Side-chain swaps in a nanobody against a DarT domain-containing protein

The target is a DarT domain-containing protein from Bacillota.

Target sequence: MVDIKARGIDHLVHFTNINNIDNIMRHGLLNTQDLKEQNIPFIFTDEYKLDGRHGLSLSVQFPNYKMFYSKTNKSPQNDMVVLLIAPELINEKKCLYFYGNAATTELRNMSSSDLMTDIAWETMFSDKVDGILRSELNIPNSFTTNPQAEVICLEPIEPKYIKKIICKSDDQLDRVSNYLDIVGKNEHYFKPRKDYTFW

Starting nanobody, numbered sequentially rather than by an antibody scheme: EVQLVESGGGLVQAGGSLRLSCAASGSIGKIVLMRWYRQAPGKQRELVASITKRGKANYVDSVKGRFTISRDNAENTLYLQMNSLKPEDTAVYYCWDQVDSPRLDEYWGQGTQVTVSS

Computed backbone of the complex, before any changes:
Amino acid sequence: MVDIKARGIDHLVHFTNINNIDNIMRHGLLNTQDLKEQNIPFIFTDEYKLDGRHGLSLSVQFPNYKMFYSKTNKSPQNDMVVLLIAPELINEKKCLYFYGNAATTELRNMSSSDLMTDIAWETMFSDKVDGILRSELNIPNSFTTNPQAEVICLEPIEPKYIKKIICKSDDQLDRVSNYLDIVGKNEHYFKPRKDYTFW
Amino acid sequence: EVQLVESGGGLVQAGGSLRLSCAASGSIGKIVLMRWYRQAPGKQRELVASITKRGKANYVDSVKGRFTISRDNAENTLYLQMNSLKPEDTAVYYCWDQVDSPRLDEYWGQGTQVTVSS
């Protein structure tokens, strides 16, 4: 069991196409395999981020700059929103803890049992990861040392875990406003940088 | 820094009407979403209505058809028109807003009491 509260982690972060929101709020956030098996229509934004593992990629506290670029620069018409996910899910679901981008050769070759450990979780916040020195970043305790670190959730994420739907534009906000008190707007969340700042 | 000040509460008979106002001041240029919440004695604070900057309104089921949320962006004022009031609408009503900021800043008013007598 990992200690979310001690690090001050308020949420996990996921990007999705706004057109998926109604199905996500009805059925939960499902991986591609589950969506196909249940015949639930969805718009792929970055299926390849799973790299042969059937899971849902989440970042910790801060939007993953690389995931943003892959979702927006490849598909300019891609109408993305941000989901803020209850961090308690980490201790309630089977999760893999990647100290960097899960697609890298080193991390792809690690076993699931090694990636599910408290040591794997703590490595996401280590003083030195991938040549990155945490002491030089001046970041909150809630931030991972490598901005590309991922938590991969191997199970469906039920709607109760979705704390916020963050929109980029007023048009998007209007389109999801029926979800009442969980919707908000913050265009900064769509401009994450490698150094943990926003444009 | 946004300050929200509610007004318009009071005592009203069942079936009556009230109009609540919420004046926003301070760094108001970034306000994108405004809501009314209410808290009855001994109960949790609950959402009543929400309105976007462009005027799209949404309501909880218990007030649909009776309450109307509106906003005046030029005056930075939020309104709640409450018609066909019931004793169960008795609560402190709170104004809330969200600003478009890196920290998702939210601001609350102090509340205004609405009491509906039978």
């Amino acid at each position: 069991m990992v200690d979310i509260k001690a690090r001050g982690i308020d949420h996990l972060v996921h990007f999705t196409n706004i057109n998926n929101i109604d199905n996500i709020m009805r059925h939960g956030l499902l991986n591609t395999q589950d969506l196909k098996e249940q015949n639930i229509p969805f718009i792929f934004t970055d299926e390849y981020k799973l790299d042969g593992r059937h899971g849902l990629s989440l970042s910790v506290q801060f939007p993953n700059y690389k995931m943003f670029y892959s979702k927006t620069n490849k598909s300019p018409q891609n109408d993305m929103v941000v989901l803020l996910i209850a961090p308690e899910l980490i201790n309630e679901k089977k999760c893999l803890y990647f100290y960097g981008n899960a697609a890298t050769t080193e991390l792809r070759n690690m076993s699931s049992s090694d990636l599910m450990t408290d040591i794997a979780w703590e490595t996401m916040f280590s003083d030195k990861v991938d040549g990155i020195l945490r002491s030089e970043l001046n970041i909150p305790n809630s931030f991972t040392t490598n901005p590309q670190a991922e938590v991969i959730c191997l199970e469906p994420i039920e709607p109760k875990y979705i704390k916020k739907i963050i929109c980029k534009s007023d048009d998007q906000l209007d389109r999801v406003s029926n979800y009442l008190d969980i919707v908000g707007k913050n265009e900064h969340y769509f401009k994450p940088r490698k150094d943990y700042t926003f444009w | 820094e946004v300050q929200l000040v509610e007004s318009g509460g009071g005592l009203v008979q069942a079936g009556g009407s009230l109009r609540l106002s919420c004046a926003a001041s301070g760094s108001i240029g970034k306000i994108v979403l405004m809501r009314w919440y209410r808290q009855a004695p001994g109960k949790q604070r609950e959402l009543v209505a929400s309105i976007t900057k462009r005027g799209k309104a949404n309501y909880v089921d218990s007030v649909k058809g009776r309450f109307t949320i509106s906003r005046d962006n030029a005056e930075n004022t939020l309104y709640l028109q409450m018609n066909s009031l019931k004793p169960e609408d008795t609560a402190v009503y709170y104004c809330w807003d969200q600003v478009d900021s890196p920290r998702l800043d939210e601001y609350w008013g102090q509340g205004t009491q609405v009491t509906v007598s039978s």

All structures and binding outcomes here are computed predictions, not laboratory measurements.

1. The first mutant is V32Y, in the binder's CDR1, where valine packs against K185 on a target strand. The predicted outcome for engagement of the target is a large loss. No reliable pose emerges, so the new contacts are unknown. Tyrosine may be too bulky for the space valine fills. The starting design remains the running best.

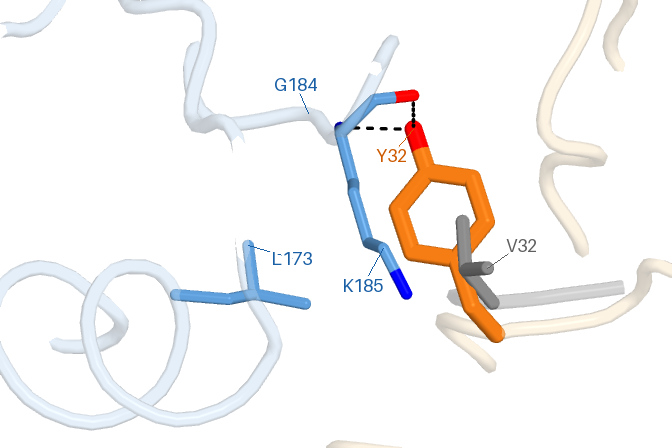
V32Y near target L173, G184 and K185, with the old side chain in gray, the new one in orange and target residues in blue. Dashes in these pictures mark polar contacts in a single prediction; only those that persist from model to model count as bonds in the text.

2. Next is R35L/L104F. In CDR1, R35 hydrogen-bonds to the backbone of target L180, D181 and V183 and packs on D181, but lies near the similarly charged K164. In CDR3, L104 rests on target N186 and Y189. In the prediction, this binder performs like the running best. L35 keeps only the D181 packing, while F104 lies against target I166, G184, K185 and N186. Binder Y37 gains a hydrogen bond to D181, and binder N58 leaves target L180. Gains and losses may cancel, and neither swap is kept.

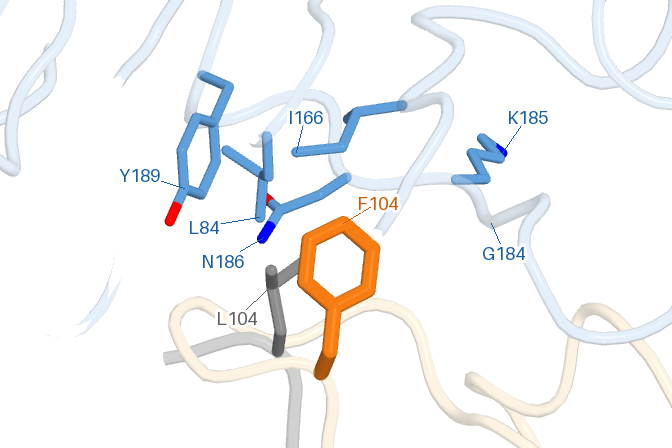
L104F among target L84, I166, G184, K185, N186 and Y189.

3. K53A/S101A shortens two side chains. K53, in CDR2, only grazes target D170, and S101, in CDR3, makes a backbone hydrogen bond with target N186. With these swaps, predicted binding is flat against the running best. A53 has no lasting contact, A101 just brushes N186, and binder D100 loses its hydrogen bond to the backbone of target E187. Neither original side chain seems essential, though the swaps are not adopted.

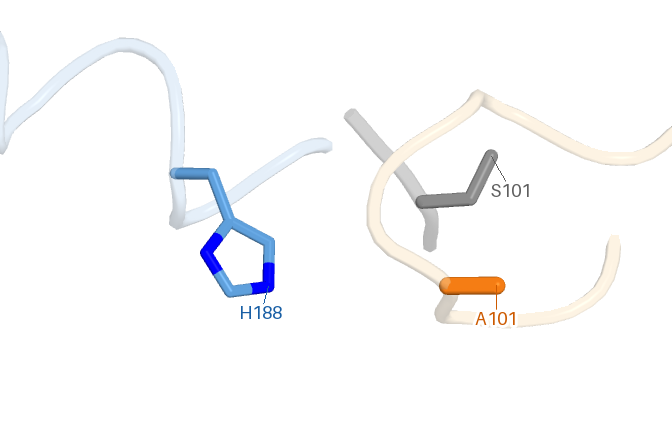
S101A beside target H188.

4. R35Y/R54T replaces two arginines. R35 bonds to the target backbone at L180, D181 and V183, while R54, in CDR2, forms salt bridges with target D171 and D174 and packs on the helix at D170 and D174. With both replaced, affinity is expected to decrease, and the pair is dropped. The model finds no dependable pose. A rigid ring may fit poorly at 35, or threonine may be unsuitable at 54; this mutant cannot separate the two.

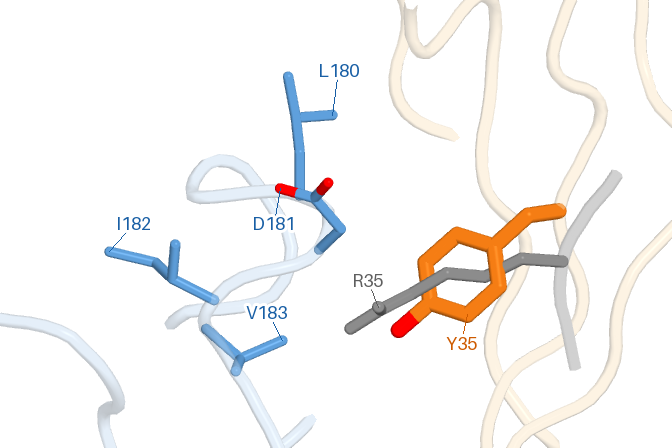
R35Y near target L180, D181, I182 and V183.

5. V32I/R54S adds a methyl group to the valine that touches target K185 and removes the arginine paired with target D171 and D174. The model says this weakens the interface. Again the pose is too uncertain to read. Crowding at 32 would agree with mutant 1, but the lost salt bridges could also matter. The running best is unchanged.

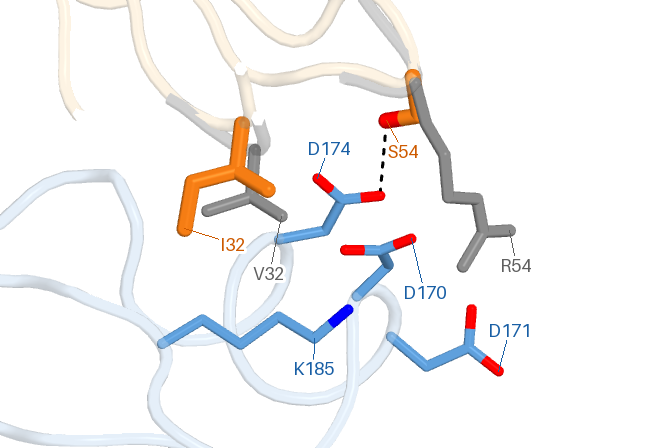
R54S and V32I with target D170, D171, D174 and K185.

6. E106D shortens an acidic CDR3 side chain that makes only glancing contact with target K164. Predicted binding stays put. D106 has no steady partner, and binder N58 stops packing on target S177. A contact so marginal probably has little to lose. The swap is not carried forward.

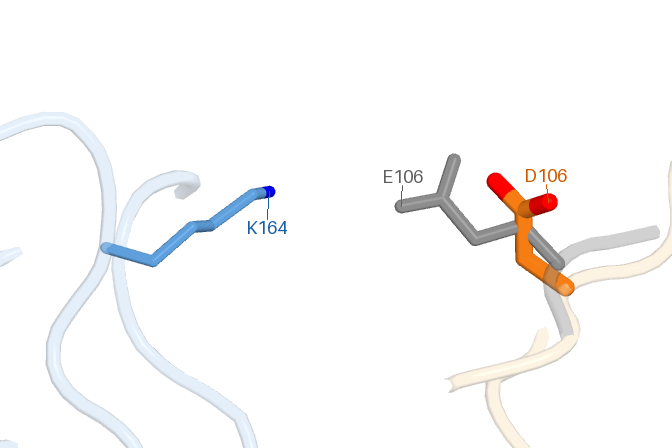
E106D near target K164.

7. In N58H/Q98R, both original residues are neutral hydrogen-bonding amides. N58, in CDR2, bonds to target S177 and packs along the loop at S177, N178 and L180. Q98, in CDR3, bonds to the backbone of target K185. The computed outcome is a large loss, and both swaps are discarded. No trustworthy pose is available. Histidine may fit the loop badly, and arginine would bring positive charge toward target K164 and K185, but either could be responsible.

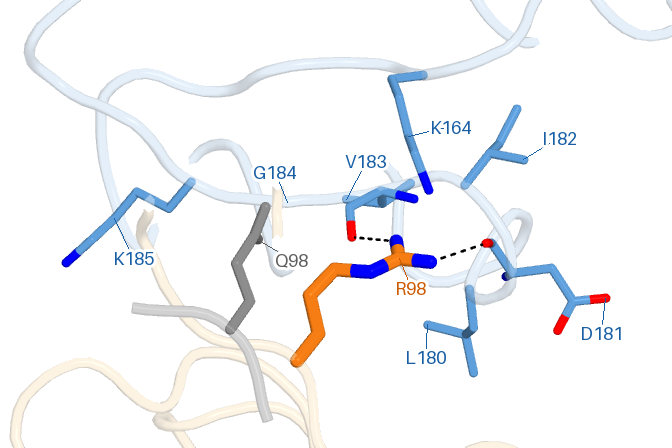
Q98R near target K164 and the stretch from L180 to K185.

8. L104F now appears alone, replacing the leucine that lies on target N186 and Y189. This binder is predicted to outperform the running best, and takes its place. F104 retains both contacts and adds target I166, so the larger ring plausibly covers more nonpolar surface. Since the same swap gives no net gain in mutant 2, R35L probably carries a cost there.

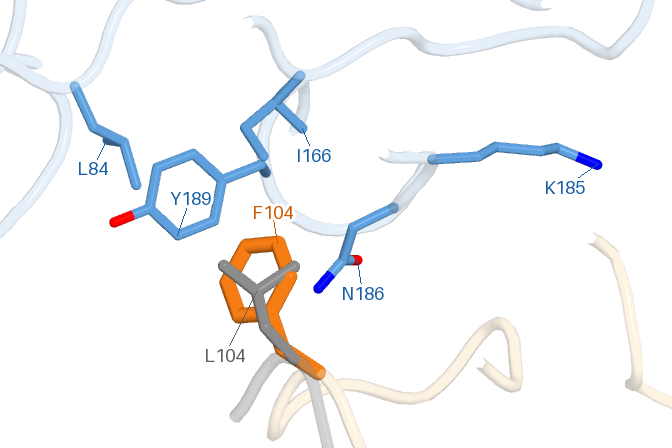
L104F among target L84, I166, K185, N186 and Y189.

9. L33P changes the CDR1 leucine that packs against V183 on a target strand. Modelled binding is far down against the running best, and L33 stays. The mutant cannot be placed on the target with confidence. Proline lacks both leucine's reach and a backbone NH, so it may remove a hydrophobic contact while distorting the binder's own backbone.

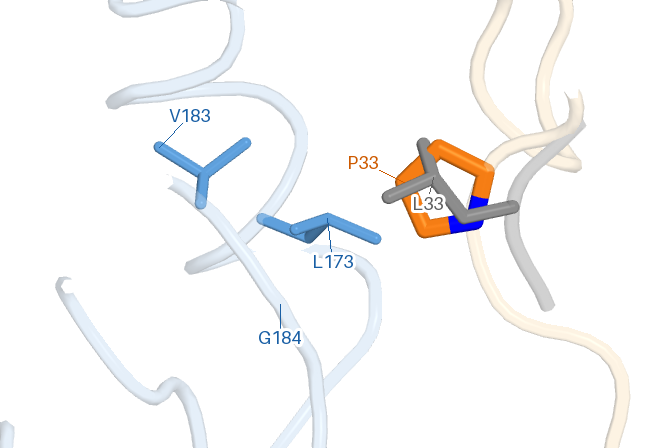
L33P near target L173, V183 and G184.

10. N58Y replaces the asparagine that, in the running best, hydrogen-bonds to target S177 and packs on S177 and L180. With this swap, affinity will probably decrease. Y58 packs on target N178 and L180 but makes no bond to S177. Its neighbours adjust: binder S50 and T52 meet L180 as L47 leaves it, and binder K56 gains packing on S177 but loses its bond to the backbone of target D174. The added packing apparently does not repay the lost hydrogen bonds, so N58 is retained.

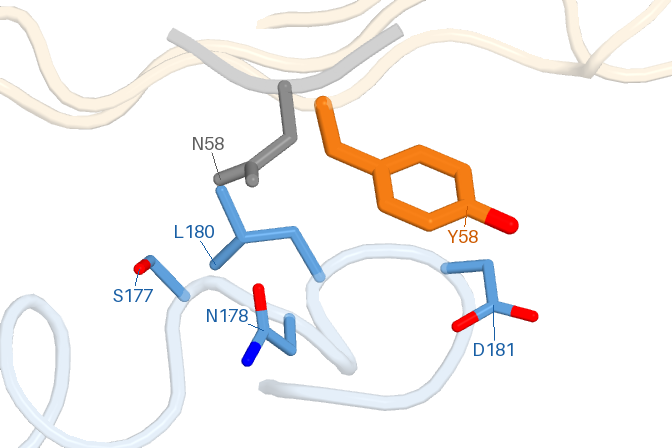
N58Y beside target S177, N178, L180 and D181.

11. R54S/F104H alters the arginine that forms salt bridges with target D171 and D174 and the phenylalanine that packs on target I166, N186 and Y189. The model says the pair strengthens the interface, making this the running best. S54 hydrogen-bonds to D174, while H104 has no persistent contact. Binder D100 gains packing on target K185, and binder S101 loses its bond to target N186. The contacts do not readily explain the gain, and neither swap can take sole credit. The salt bridges are evidently dispensable here, which casts suspicion on V32I in mutant 5.

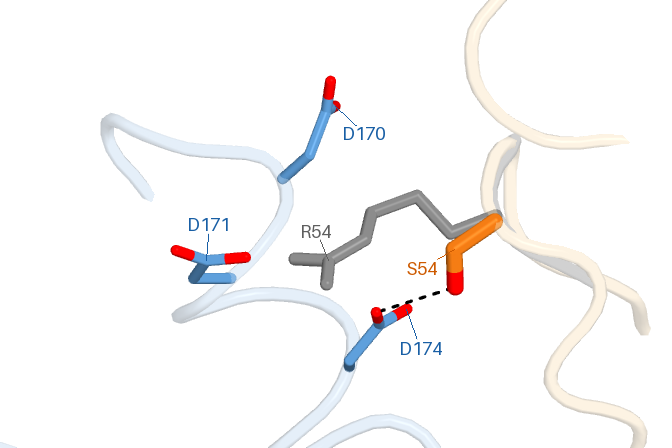
R54S near target D170, D171 and D174.

12. V32F puts a phenyl ring in place of the valine against target K185. Predicted binding goes down sharply, and the swap is rejected. F32 still touches K185 and also reaches target L173, but binder D100 loses its bond to the backbone of target E187. That bond is lost harmlessly in mutant 3, so it is unlikely to be the whole cause. Crowding is the likelier reason, since every larger residue tried at 32 accompanies a loss.

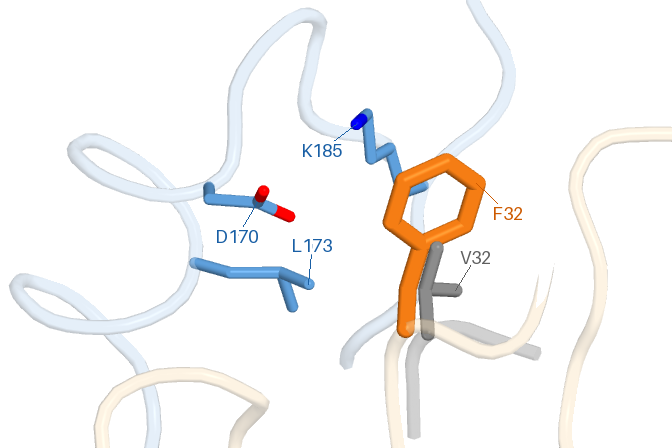
V32F among target D170, L173 and K185.

13. R35T removes the arginine that bonds to the backbone of target L180, D181 and V183 while sitting near target K164. The predicted outcome is no change. T35 makes no stable contact, but binder S101 regains its bond to target N186, and binder H104 settles on target G184. These contacts, together with relief from repulsion by K164, may offset the lost bonds. The running best keeps R35, although it appears replaceable.

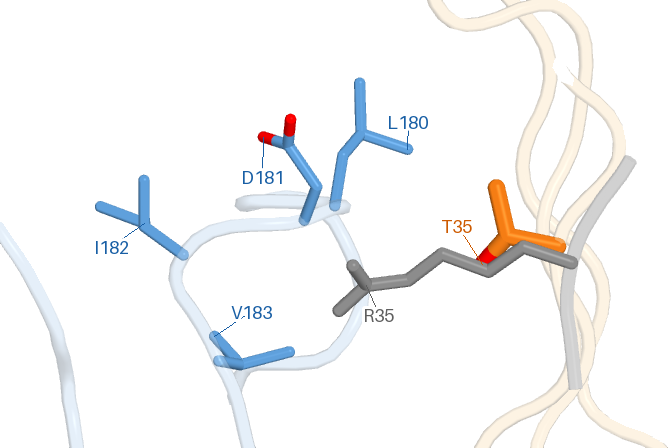
R35T near target L180, D181, I182 and V183.

14. I28V trims a methyl group from a CDR1 residue with no regular target contact. By the model's assessment, this binder outperforms the running best and succeeds it. V28 also stays clear of the target, while binder S101 bonds to target N186 and binder H104 packs on target G184. The same two contacts appear in mutant 13 without a net gain, so they may not be the full explanation. An indirect effect on the shape of CDR1 is possible.

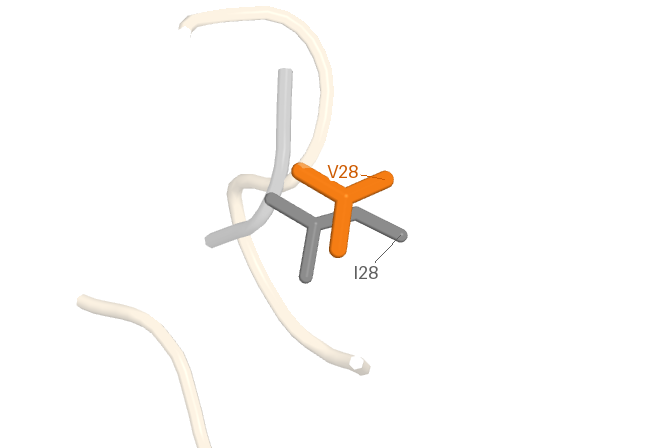
I28V, with no target residue close enough to be drawn.

15. K56G removes the side chain of a CDR2 lysine that packs on target D174 and hydrogen-bonds to its backbone. Predicted binding is far down against the running best, so K56 remains. G56 is left only skimming D174. The likely cost is a lost hold on the target helix, perhaps compounded by the flexibility glycine gives the loop.

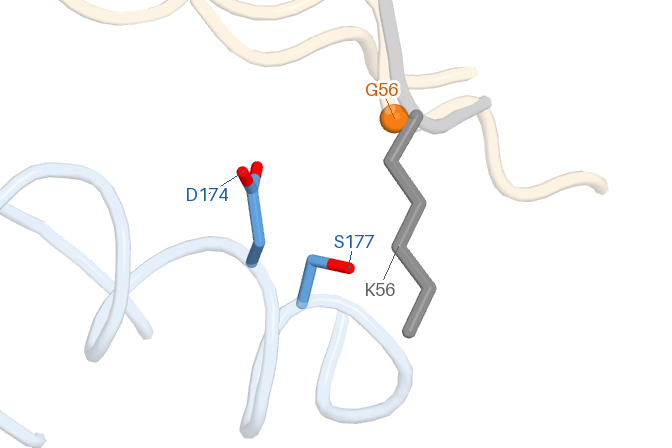
K56G near target D174 and S177.

16. R35V/N58F makes two polar positions hydrophobic. R35 now bonds to the backbone of target L180 and V183 and packs on D181, while N58 bonds to target S177 and packs on S177 and L180. With these swaps, affinity is expected to decrease greatly, and neither is kept. No convincing pose results. Because the similarly sized threonine is tolerated at 35 and tyrosine alone does harm at 58, N58F is the stronger suspect, though it is not isolated.

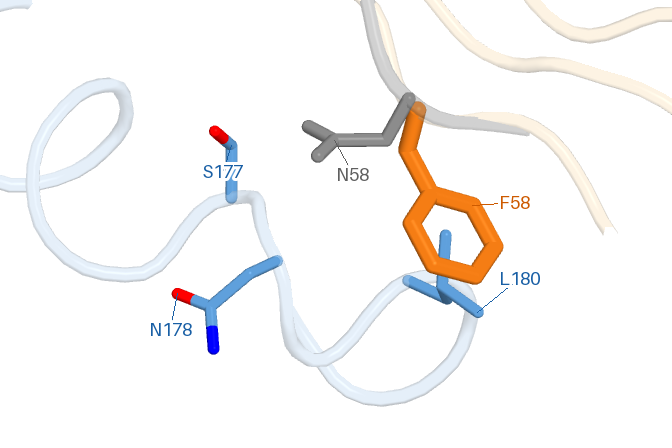
N58F laid onto the earlier design's pose, near target S177, N178 and L180.

The best design overall is mutant 14, which differs from the start by I28V/R54S/L104H. It is predicted to bind far better than the starting nanobody, with moderate confidence in its modelled interface.

Final sequence: EVQLVESGGGLVQAGGSLRLSCAASGSVGKIVLMRWYRQAPGKQRELVASITKSGKANYVDSVKGRFTISRDNAENTLYLQMNSLKPEDTAVYYCWDQVDSPRHDEYWGQGTQVTVSS

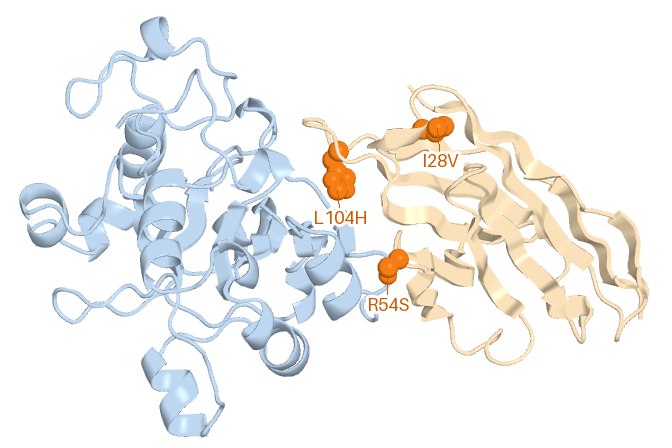
The whole final complex, with the target in pale blue, the binder in pale orange and the side chains that differ from the start as orange spheres.

The predictions favor a binder that spans the target from the helix at D170 to D174, across the following loop and strand, to H188. In CDR1, they favor a compact valine at 32 against target K185 and a leucine at 33 against target L173 and V183. In CDR2, they favor lysine at 56 on target D174, which binder T52 and S54 also hydrogen-bond, and a small polar asparagine at 58 for target S177. Binder Q98 and D100 hold target K185 through a hydrogen bond to its backbone and a salt bridge, although neither is tested alone.

Other positions allow more choice. Arginine or threonine serves at 35, and 54 needs no positive charge despite the acidic helix facing it. At 104, phenylalanine improves on leucine, and histidine does well when paired with S54. Valine is preferred to isoleucine at 28, away from the contact surface. The predictions argue against extra bulk at 32, proline at 33, glycine at 56 and aromatic rings at 58.